Designing an antibody against archaeal ribosomal protein eL14

The target is large ribosomal subunit protein eL14 from Archaea: MVMEVGRVCIKIAGHEAGRRCVIVEQLDNNFVVVSGVGVKRRRCNIAHLEPTDKKIDIQRGASDEEVRRALEAAGLS

The starting antibody Fv, numbered sequentially along each chain, is: VH: EVQLVQSGAEVKKPGASVKVSCEASGYTFTDYFMNWVRQATGQGPEWMGWMFPKRGTTGYAQKFQGRVTLTGDTSISTAYMELSSLRSEDTAVYYCARGGDPLSIGNSRGFGLWGRGTLVTVSS VL: DIVMTQSPSILSASVGDRVTITCRASQTIDSFLAWYQQKPAEAPKLLIYKASTLQSGVPSRFSGSGSGTEFTLTISSLQPDDFGIYYCQQDYTSPYNFGQGTKVEIK

Modelled complex:
Amino acid sequence: MVMEVGRVCIKIAGHEAGRRCVIVEQLDNNFVVVSGVGVKRRRCNIAHLEPTDKKIDIQRGASDEEVRRALEAAGLS
Amino acid sequence: EVQLVQSGAEVKKPGASVKVSCEASGYTFTDYFMNWVRQATGQGPEWMGWMFPKRGTTGYAQKFQGRVTLTGDTSISTAYMELSSLRSEDTAVYYCARGGDPLSIGNSRGFGLWGRGTLVTVSS
Amino acid sequence: DIVMTQSPSILSASVGDRVTITCRASQTIDSFLAWYQQKPAEAPKLLIYKASTLQSGVPSRFSGSGSGTEFTLTISSLQPDDFGIYYCQQDYTSPYNFGQGTKVEIK
């Protein structure tokens, strides 16, 4: 799975573990920015994410509201 | 056909360790977080931690940090809970429980699939 | 840690009664709340998740409502099969605590 903008992931570390999120920005080889329903928008180490085979159609830097709407439309919220 | 089958009851002395197994069947073991919950007689359930089989990652309730170890063996679709330095207050039924949909633990979908439980009795 | 408090602790009711159980969280959990039923010598059975979504195979007389810190489970017409202990659980943030339980006794 490619760790790219629009990739749906599951948090696998910390207090938000088990929640779905989406990559909204790639920062470097090790870090991305994520956002999701119940997942605060923040920098995240890719080692703390499990990618899924699902990708939603969003632009780089999509707002939290855009991410929420896209996840809801895909039945992933 | 989807089920979690747990190992049998255990009797232990204080200071010992116990390892309970939970064998999954009828679904893709590596796609779901496995949770462990215990329940002493007359008490509410108490969440202990989760283990994600695909990556071997874990999260523990602070109360059990340092005494509990959650592991899995993906080759036999089996999760394990090991609790060390047992005391009488650890006497409880121990359950494994899986969340309600793939790639989601019980943080939004509850625990829809449970083992039947394993009684662990700690007595001197 | 989020503390989940249920009320009442014990509820006695007759077959056919409408029964309501309340669960309060010590801080917001949005809608990340599940309800379980537990009968003697059995594992908990999931009834409702995400506060109001009925689990597949659960009778429609069960319903849930609430968000934030206050939640209710309602049984619209109590049946003999509904006796047991009911638990709420928050699954908003680790540790995923349960309430202390509500015992429902059938008269």

All structures and effects of swaps here are computed predictions, not measurements.

Is predicted binding impaired by heavy-chain Thr57Lys and Arg109Tyr? No, it is enhanced. Lys57 brushes target Ile12, as threonine did, and also reaches Ala47. Arg109 had no stable contact, whereas Tyr109 packs against target Arg19, plausibly a better neighbour for a ring than for another positive charge. Although light-chain Ser94 loses a hydrogen bond to target His15, this variant becomes the reference, the best design so far, on which further swaps are made.

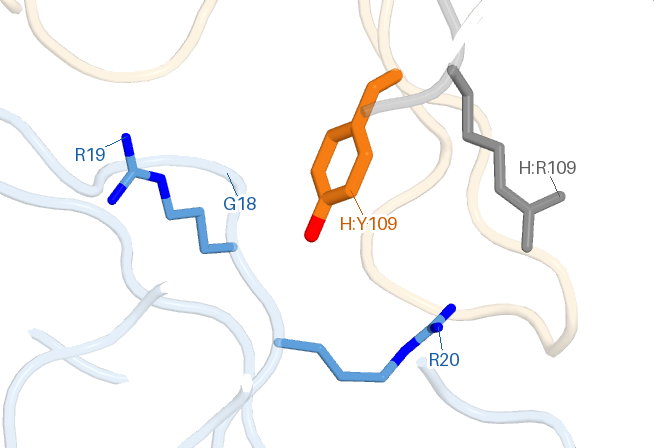
Heavy-chain Arg109Tyr beside target Gly18, Arg19 and Arg20, with the old side chain gray, the new one orange and target residues blue. In every panel, a dashed line is a polar contact in that particular model; some don't hold up in repeat predictions, and the text doesn't count them.

Does pairing heavy-chain Arg55Val with Pro102Gly raise, lower or preserve predicted affinity? It lowers it sharply, leaving no reliable binding pose. Arg55 packed against target Ile12, hydrogen-bonded to the backbone of Ala47 and Leu49, and formed a salt bridge with Glu50. Valine cannot supply those polar bonds, while glycine may loosen the loop at 102, where proline had no lasting contact.

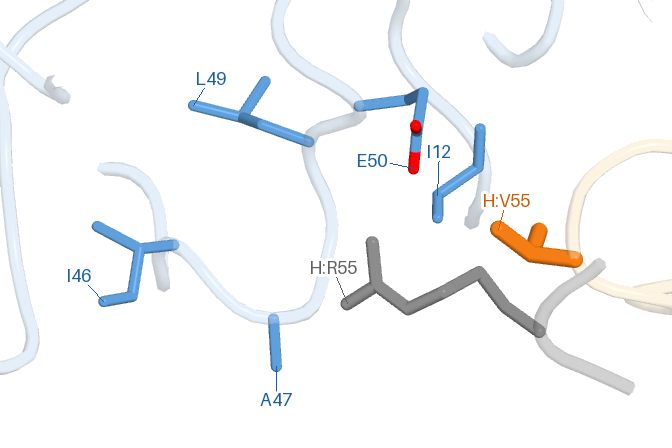
Heavy-chain Arg55Val with target Ile12, Ala47, Leu49 and Glu50.

Would the heavy-chain Leu103Asp and Asn107Asp variant bind less well than the reference? Yes, far less well in the prediction, which finds no dependable pose. Leu103 had no stable contact and Asn107 rested against target Arg20. An acid might seem to suit that arginine, but two new charges may be costly to shield from water.

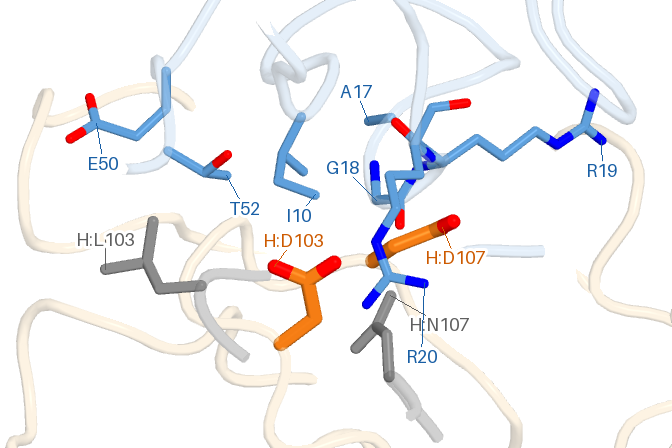
Heavy-chain Asn107Asp and Leu103Asp, overlaid on the earlier pose near target Ile10, Arg19 and Arg20.

Do heavy-chain Leu103Ile and Ile105Val, with light-chain Tyr92Lys and Thr93Gly, enhance predicted affinity? Yes, and all four enter the reference. The contacts hardly explain why. Position 103 still lacks a stable partner, 105 still grazes target Arg20, and 93 keeps only a light touch on His15. Lys92 gives up tyrosine's packing and backbone hydrogen bond with target Arg19, while heavy-chain Lys54 gains packing against target Glu50.

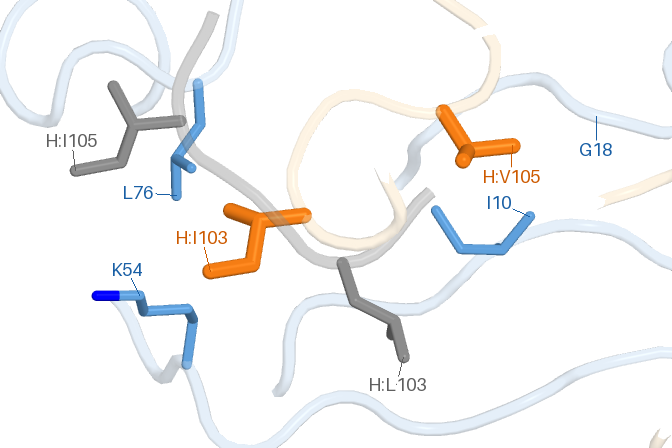
Heavy-chain Ile105Val and Leu103Ile near target Ile10, Gly18, Lys54 and Leu76, with the old binder overlaid on the new pose.

Is modelled binding impaired by heavy-chain Trp50Ser, Asn107Pro and Ser108Asn with light-chain Asp91Arg? Yes, severely. Trp50 covered target Ile12, Ala13 and Ala17, a nonpolar patch that little serine leaves behind, and heavy-chain Arg55 loses its bonds to the target backbone. Pro107 gains packing on target Gly18 and Arg19, and 108 still grazes Arg19. Arg91 keeps its backbone bond to Arg19 but brings like charges together.

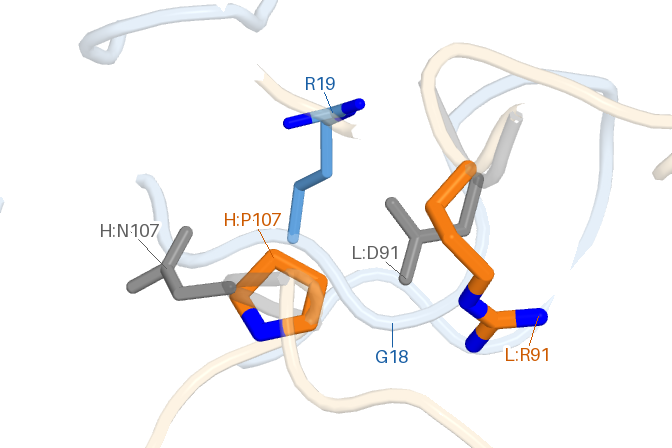
Heavy-chain Asn107Pro and light-chain Asp91Arg by target Gly18 and Arg19, with the old binder overlaid on the new pose.

Are heavy-chain Phe33Trp, Ser104Thr and Gly106Tyr together favorable, unfavorable or neutral for predicted affinity? Strongly unfavorable, with no convincing pose. Phe33 lay against target Ile10, Ile12, Ala17 and Gly18. The backbone of Ser104 hydrogen-bonded to target Arg20, which Gly106 skimmed. Every swap adds bulk, so crowding is a reasonable guess.

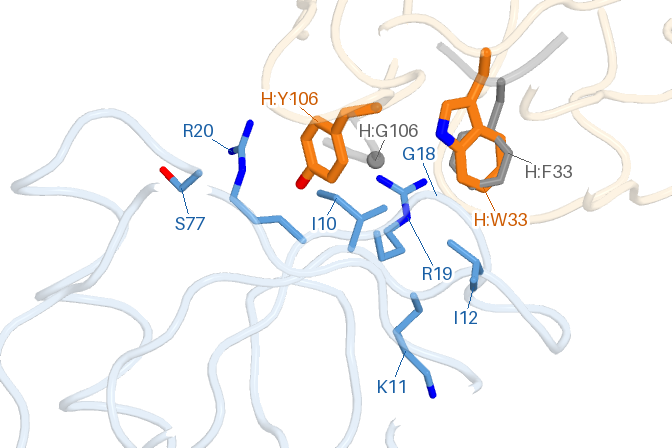
Heavy-chain Phe33Trp and Gly106Tyr with target Ile10, Ile12, Gly18 and Arg20.

Would heavy-chain Val105Ile with light-chain Phe32His and Tyr96Ile bind less well? Yes, the model expects weaker binding. Phe32 packed against target Arg19, Val37 and Gly38, but the more polar histidine only brushes Arg19. Ile96 loses tyrosine's hydrogen bond to the target Ala17 backbone, and 105 still grazes Arg20. Losing two aromatic rings may outweigh the contacts gained by heavy-chain Ile103 and Asn107.

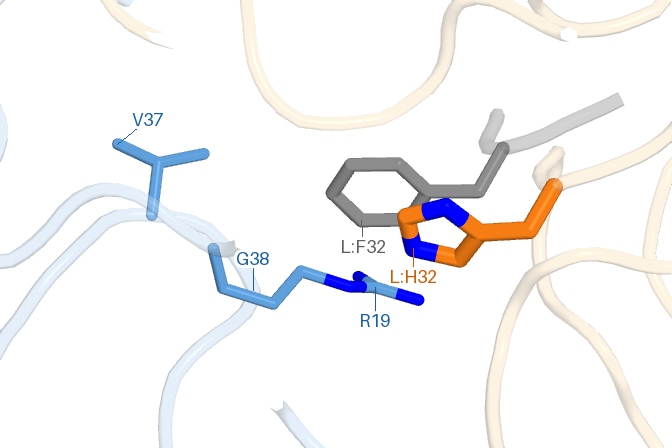
Light-chain Phe32His with target Arg19, Val37 and Gly38.

Do heavy-chain Tyr109Gln and light-chain Pro95Val enhance predicted affinity? No, it is greatly diminished. Neither position holds a stable contact in this comparison, before or after. Other contacts shift, with heavy-chain Trp50 slipping off target Ile12, so the effect may be indirect, through the shape of the loops.

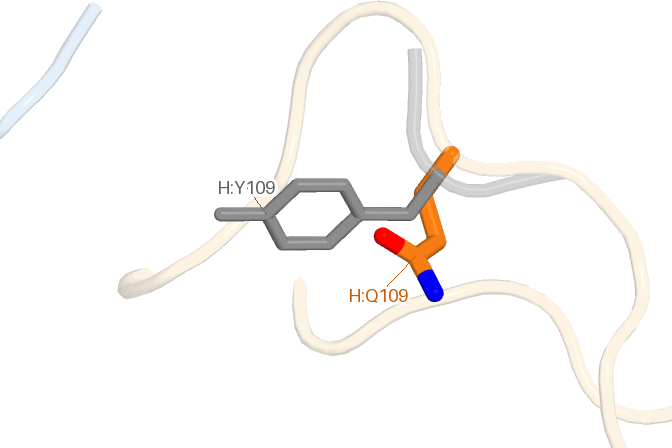
Heavy-chain Tyr109Gln, with no target residue near enough to draw.

Is predicted binding impaired by heavy-chain Lys54Asn, Arg55Trp, Pro102Glu and Ile103Glu? Yes, drastically, and no trustworthy pose emerges. Lys54 and Arg55 both formed salt bridges with target Glu50, which neither replacement can do. Pro102 only grazed target Ile10 and Ile103 had no firm partner, but two glutamates there may compound the loss of positive charge.

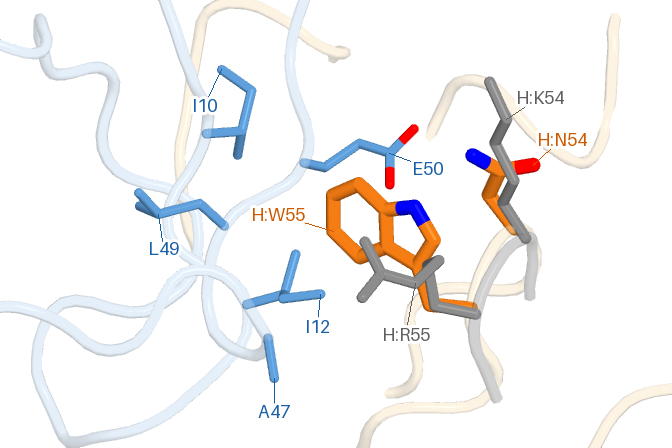
Heavy-chain Arg55Trp and Lys54Asn, overlaid on the earlier pose near target Ile12, Ala47, Leu49 and Glu50.

How does predicted affinity respond to heavy-chain Phe52Leu, Lys54Gly and Gly106Asn with light-chain Tyr96Phe? It falls steeply, and the pose becomes uncertain. Phe52 packed on target Ile12 and Glu50, Lys54 paired with Glu50, Gly106 skimmed Arg20, and Tyr96 bonded to the Ala17 backbone. Weakening two neighbouring holds on Glu50 could be responsible, though the four swaps cannot be separated.

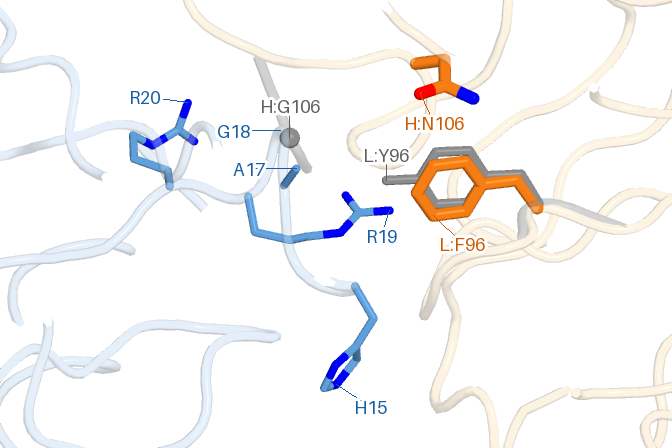
Heavy-chain Gly106Asn and light-chain Tyr96Phe, overlaid on the earlier pose near target His15, Ala17 and Arg20.

Would the heavy-chain Lys57Thr and Ile103Leu variant bind less well? Yes, it is predicted to. Position 57 trades packing against target Ile12 for a hydrogen bond to its backbone, 103 remains without a stable partner, and heavy-chain Lys54 loses packing on target Glu50. Lysine's long carbon chain may serve Ile12 better than the new bond does.

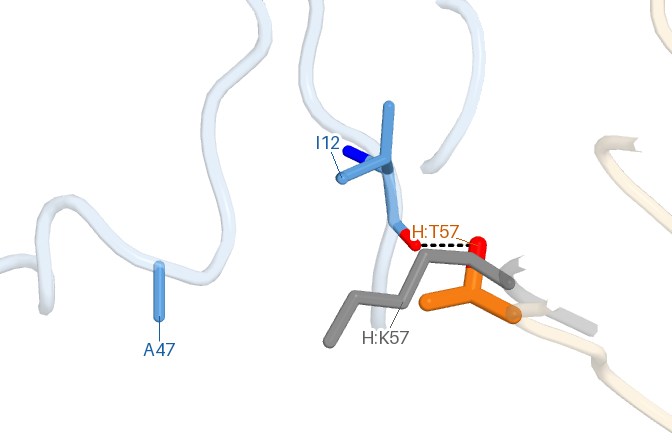
Heavy-chain Lys57Thr with target Ile12 and Ala47.

Do heavy-chain Arg55Phe and light-chain Tyr96Ala enhance modelled affinity? No, it drops heavily, with no credible pose. Phenylalanine might cover target Ile12, but it cannot reproduce arginine's bonds to Ala47, Leu49 and Glu50. Alanine meanwhile removes the ring that carried a hydrogen bond to target Ala17.

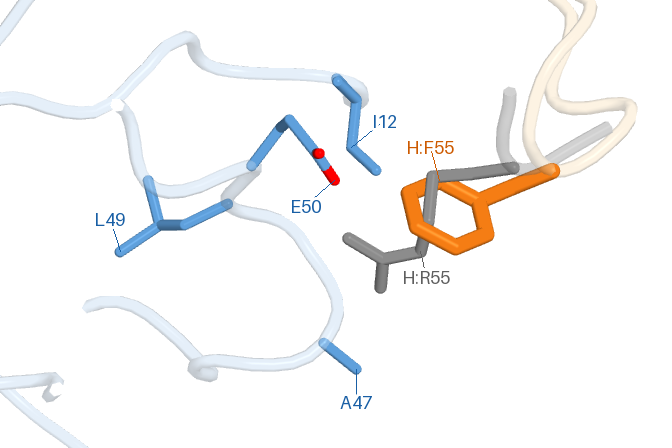
Heavy-chain Arg55Phe with target Ile12, Ala47, Leu49 and Glu50.

Is predicted binding impaired by heavy-chain Ile103Leu with light-chain Gly93Thr and Tyr96Phe? Not at all; it is enhanced, and this becomes the reference. Leu103 now packs against target Thr52, Thr93 firms up a light contact with His15, and the heavy-chain Pro102 backbone bonds to target Arg20. Phe96 only brushes target His15 and Ala17, so tyrosine's hydrogen bond appears dispensable here, as does the packing that heavy-chain Lys54 again loses.

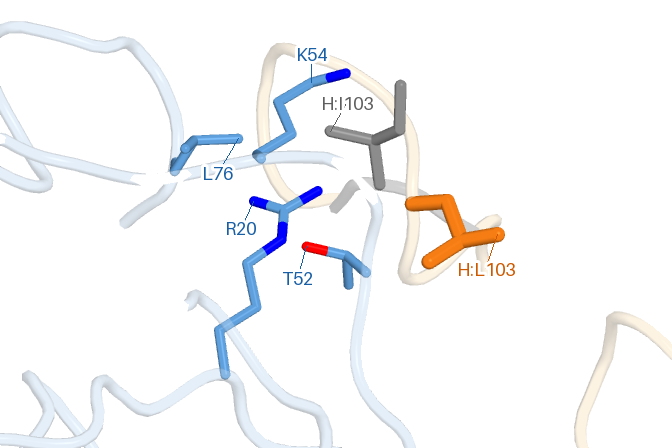
Heavy-chain Ile103Leu with target Arg20, Thr52, Lys54 and Leu76.

Does heavy-chain Trp50Met with light-chain Asp30Asn, Phe32Leu and Asp91Asn raise, lower or preserve predicted affinity? It lowers it greatly. Met50 keeps target Ala17 but loses Ile12 and Ala13, and Leu32 merely grazes Arg19, suggesting that greasy side chains cannot simply replace these broad rings. Asn91 retains the backbone bond to target Arg19 but forfeits the salt bridge. Asn30 adds only a faint touch on target Val37.

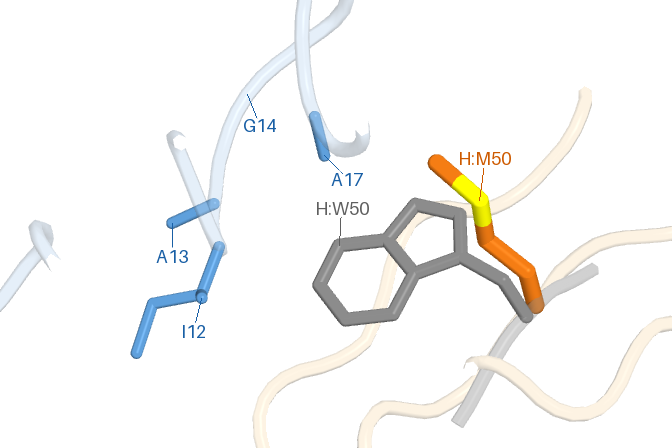
Heavy-chain Trp50Met with target Ile12, Ala13, Gly14 and Ala17.

Would heavy-chain Phe33Tyr with light-chain Asp91Met, Ser94Tyr and Phe96Tyr bind less well? Yes, much less well by the prediction, which settles on no firm pose. Met91 cannot form aspartate's salt bridge to target Arg19, and a bulky Tyr94 may disrupt serine's hydrogen bonds with His15. Tyr33 brings a hydroxyl to the nonpolar patch around target Ile10 and Ile12, while Tyr96 was tolerated earlier.

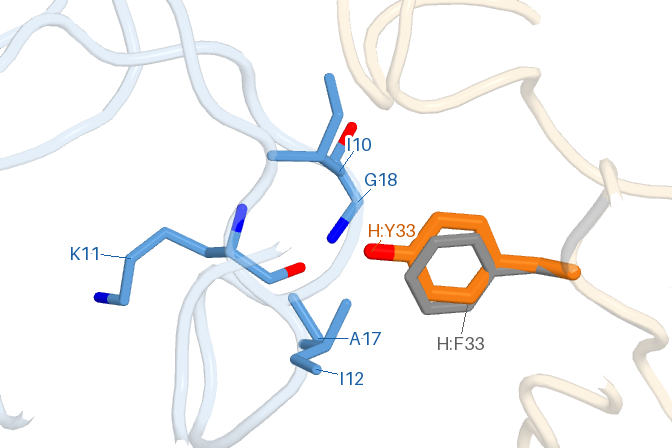
Heavy-chain Phe33Tyr, overlaid on the earlier pose near target Ile10, Ile12, Ala17 and Gly18.

Do heavy-chain Ser104Ile and light-chain Phe96Tyr enhance predicted affinity? No, it is much diminished. Tyr96 regains its bond to the target Ala17 backbone, but heavy-chain positions 102 and 104 both lose their backbone bonds to target Arg20. Since earlier references carried Tyr96, the likelier cause is branched isoleucine disturbing the loop.

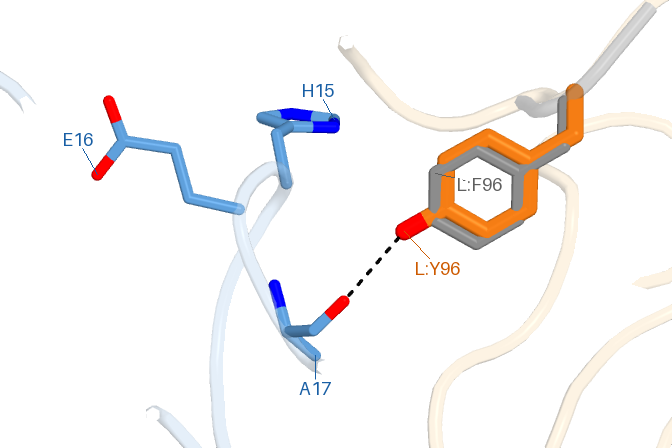
Light-chain Phe96Tyr with target His15, Glu16 and Ala17.

Is predicted binding impaired by heavy-chain Arg55Val and Lys57Ile? Yes, profoundly, leaving no reliable pose. Both original residues packed against target Ile12, which nonpolar replacements might seem to suit. Yet valine again cannot supply arginine's salt bridge to target Glu50 or its bonds to the Ala47 and Leu49 backbone.

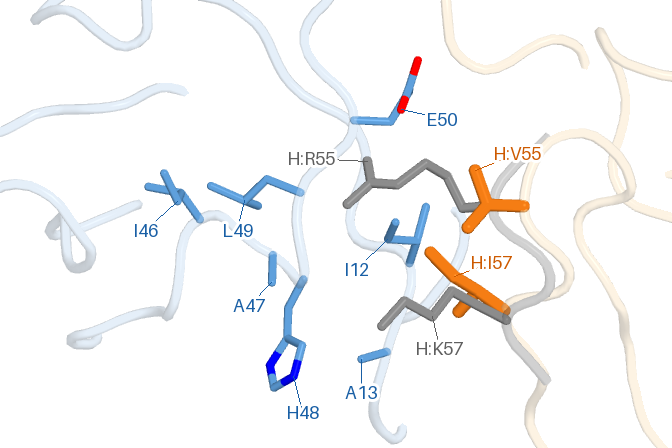
Heavy-chain Arg55Val and Lys57Ile, overlaid on the earlier pose near target Ile12, Ala47, Leu49 and Glu50.

The best design overall is the last reference, which differs from the start by heavy-chain Thr57Lys, Ile105Val and Arg109Tyr and light-chain Tyr92Lys and Tyr96Phe. It has a confidently modelled interface and is predicted to bind far better than the start.

Its sequence is: VH: EVQLVQSGAEVKKPGASVKVSCEASGYTFTDYFMNWVRQATGQGPEWMGWMFPKRGKTGYAQKFQGRVTLTGDTSISTAYMELSSLRSEDTAVYYCARGGDPLSVGNSYGFGLWGRGTLVTVSS VL: DIVMTQSPSILSASVGDRVTITCRASQTIDSFLAWYQQKPAEAPKLLIYKASTLQSGVPSRFSGSGSGTEFTLTISSLQPDDFGIYYCQQDKTSPFNFGQGTKVEIK

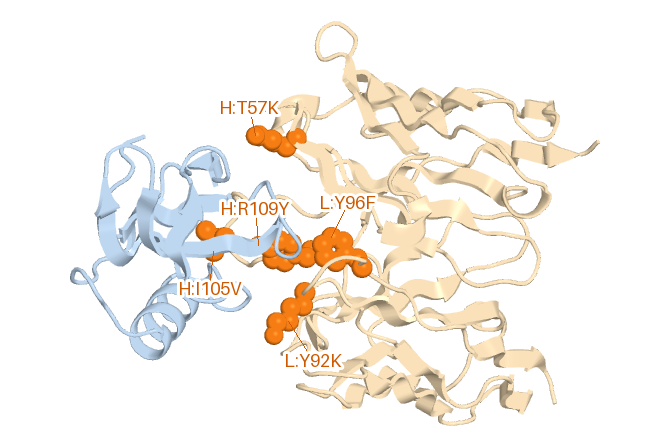
The final complex, with the target pale blue, the binder pale orange and side chains that differ from the start as orange spheres.

What does this target want from a binder? Because swaps came in groups, each preference is an inference. The predictions favor aromatic cover for target Ile10, Ile12 and Ala17 from heavy-chain Phe33, Trp50 and Phe52, with Lys57 alongside. They favor positive heavy-chain Lys54 and Arg55 opposite target Glu50, with the arginine also bonding to nearby backbone.

Around target Arg19, they favor an acid, light-chain Asp91, and rings at light-chain Phe32 and heavy-chain Tyr109. Small polar residues suit the remaining sites: light-chain Thr93 and Ser94 at target His15, and heavy-chain Ser104 at target Arg20. Heavy-chain 103 does best nonpolar, and light-chain 96 aromatic.

The predictions disfavor replacing heavy-chain Arg55, shrinking the main aromatic contacts, adding acids to the heavy-chain loop at 102 to 107, or adding bulk at 104 and 106. An extra hydrogen bond alone does not ensure better predicted binding.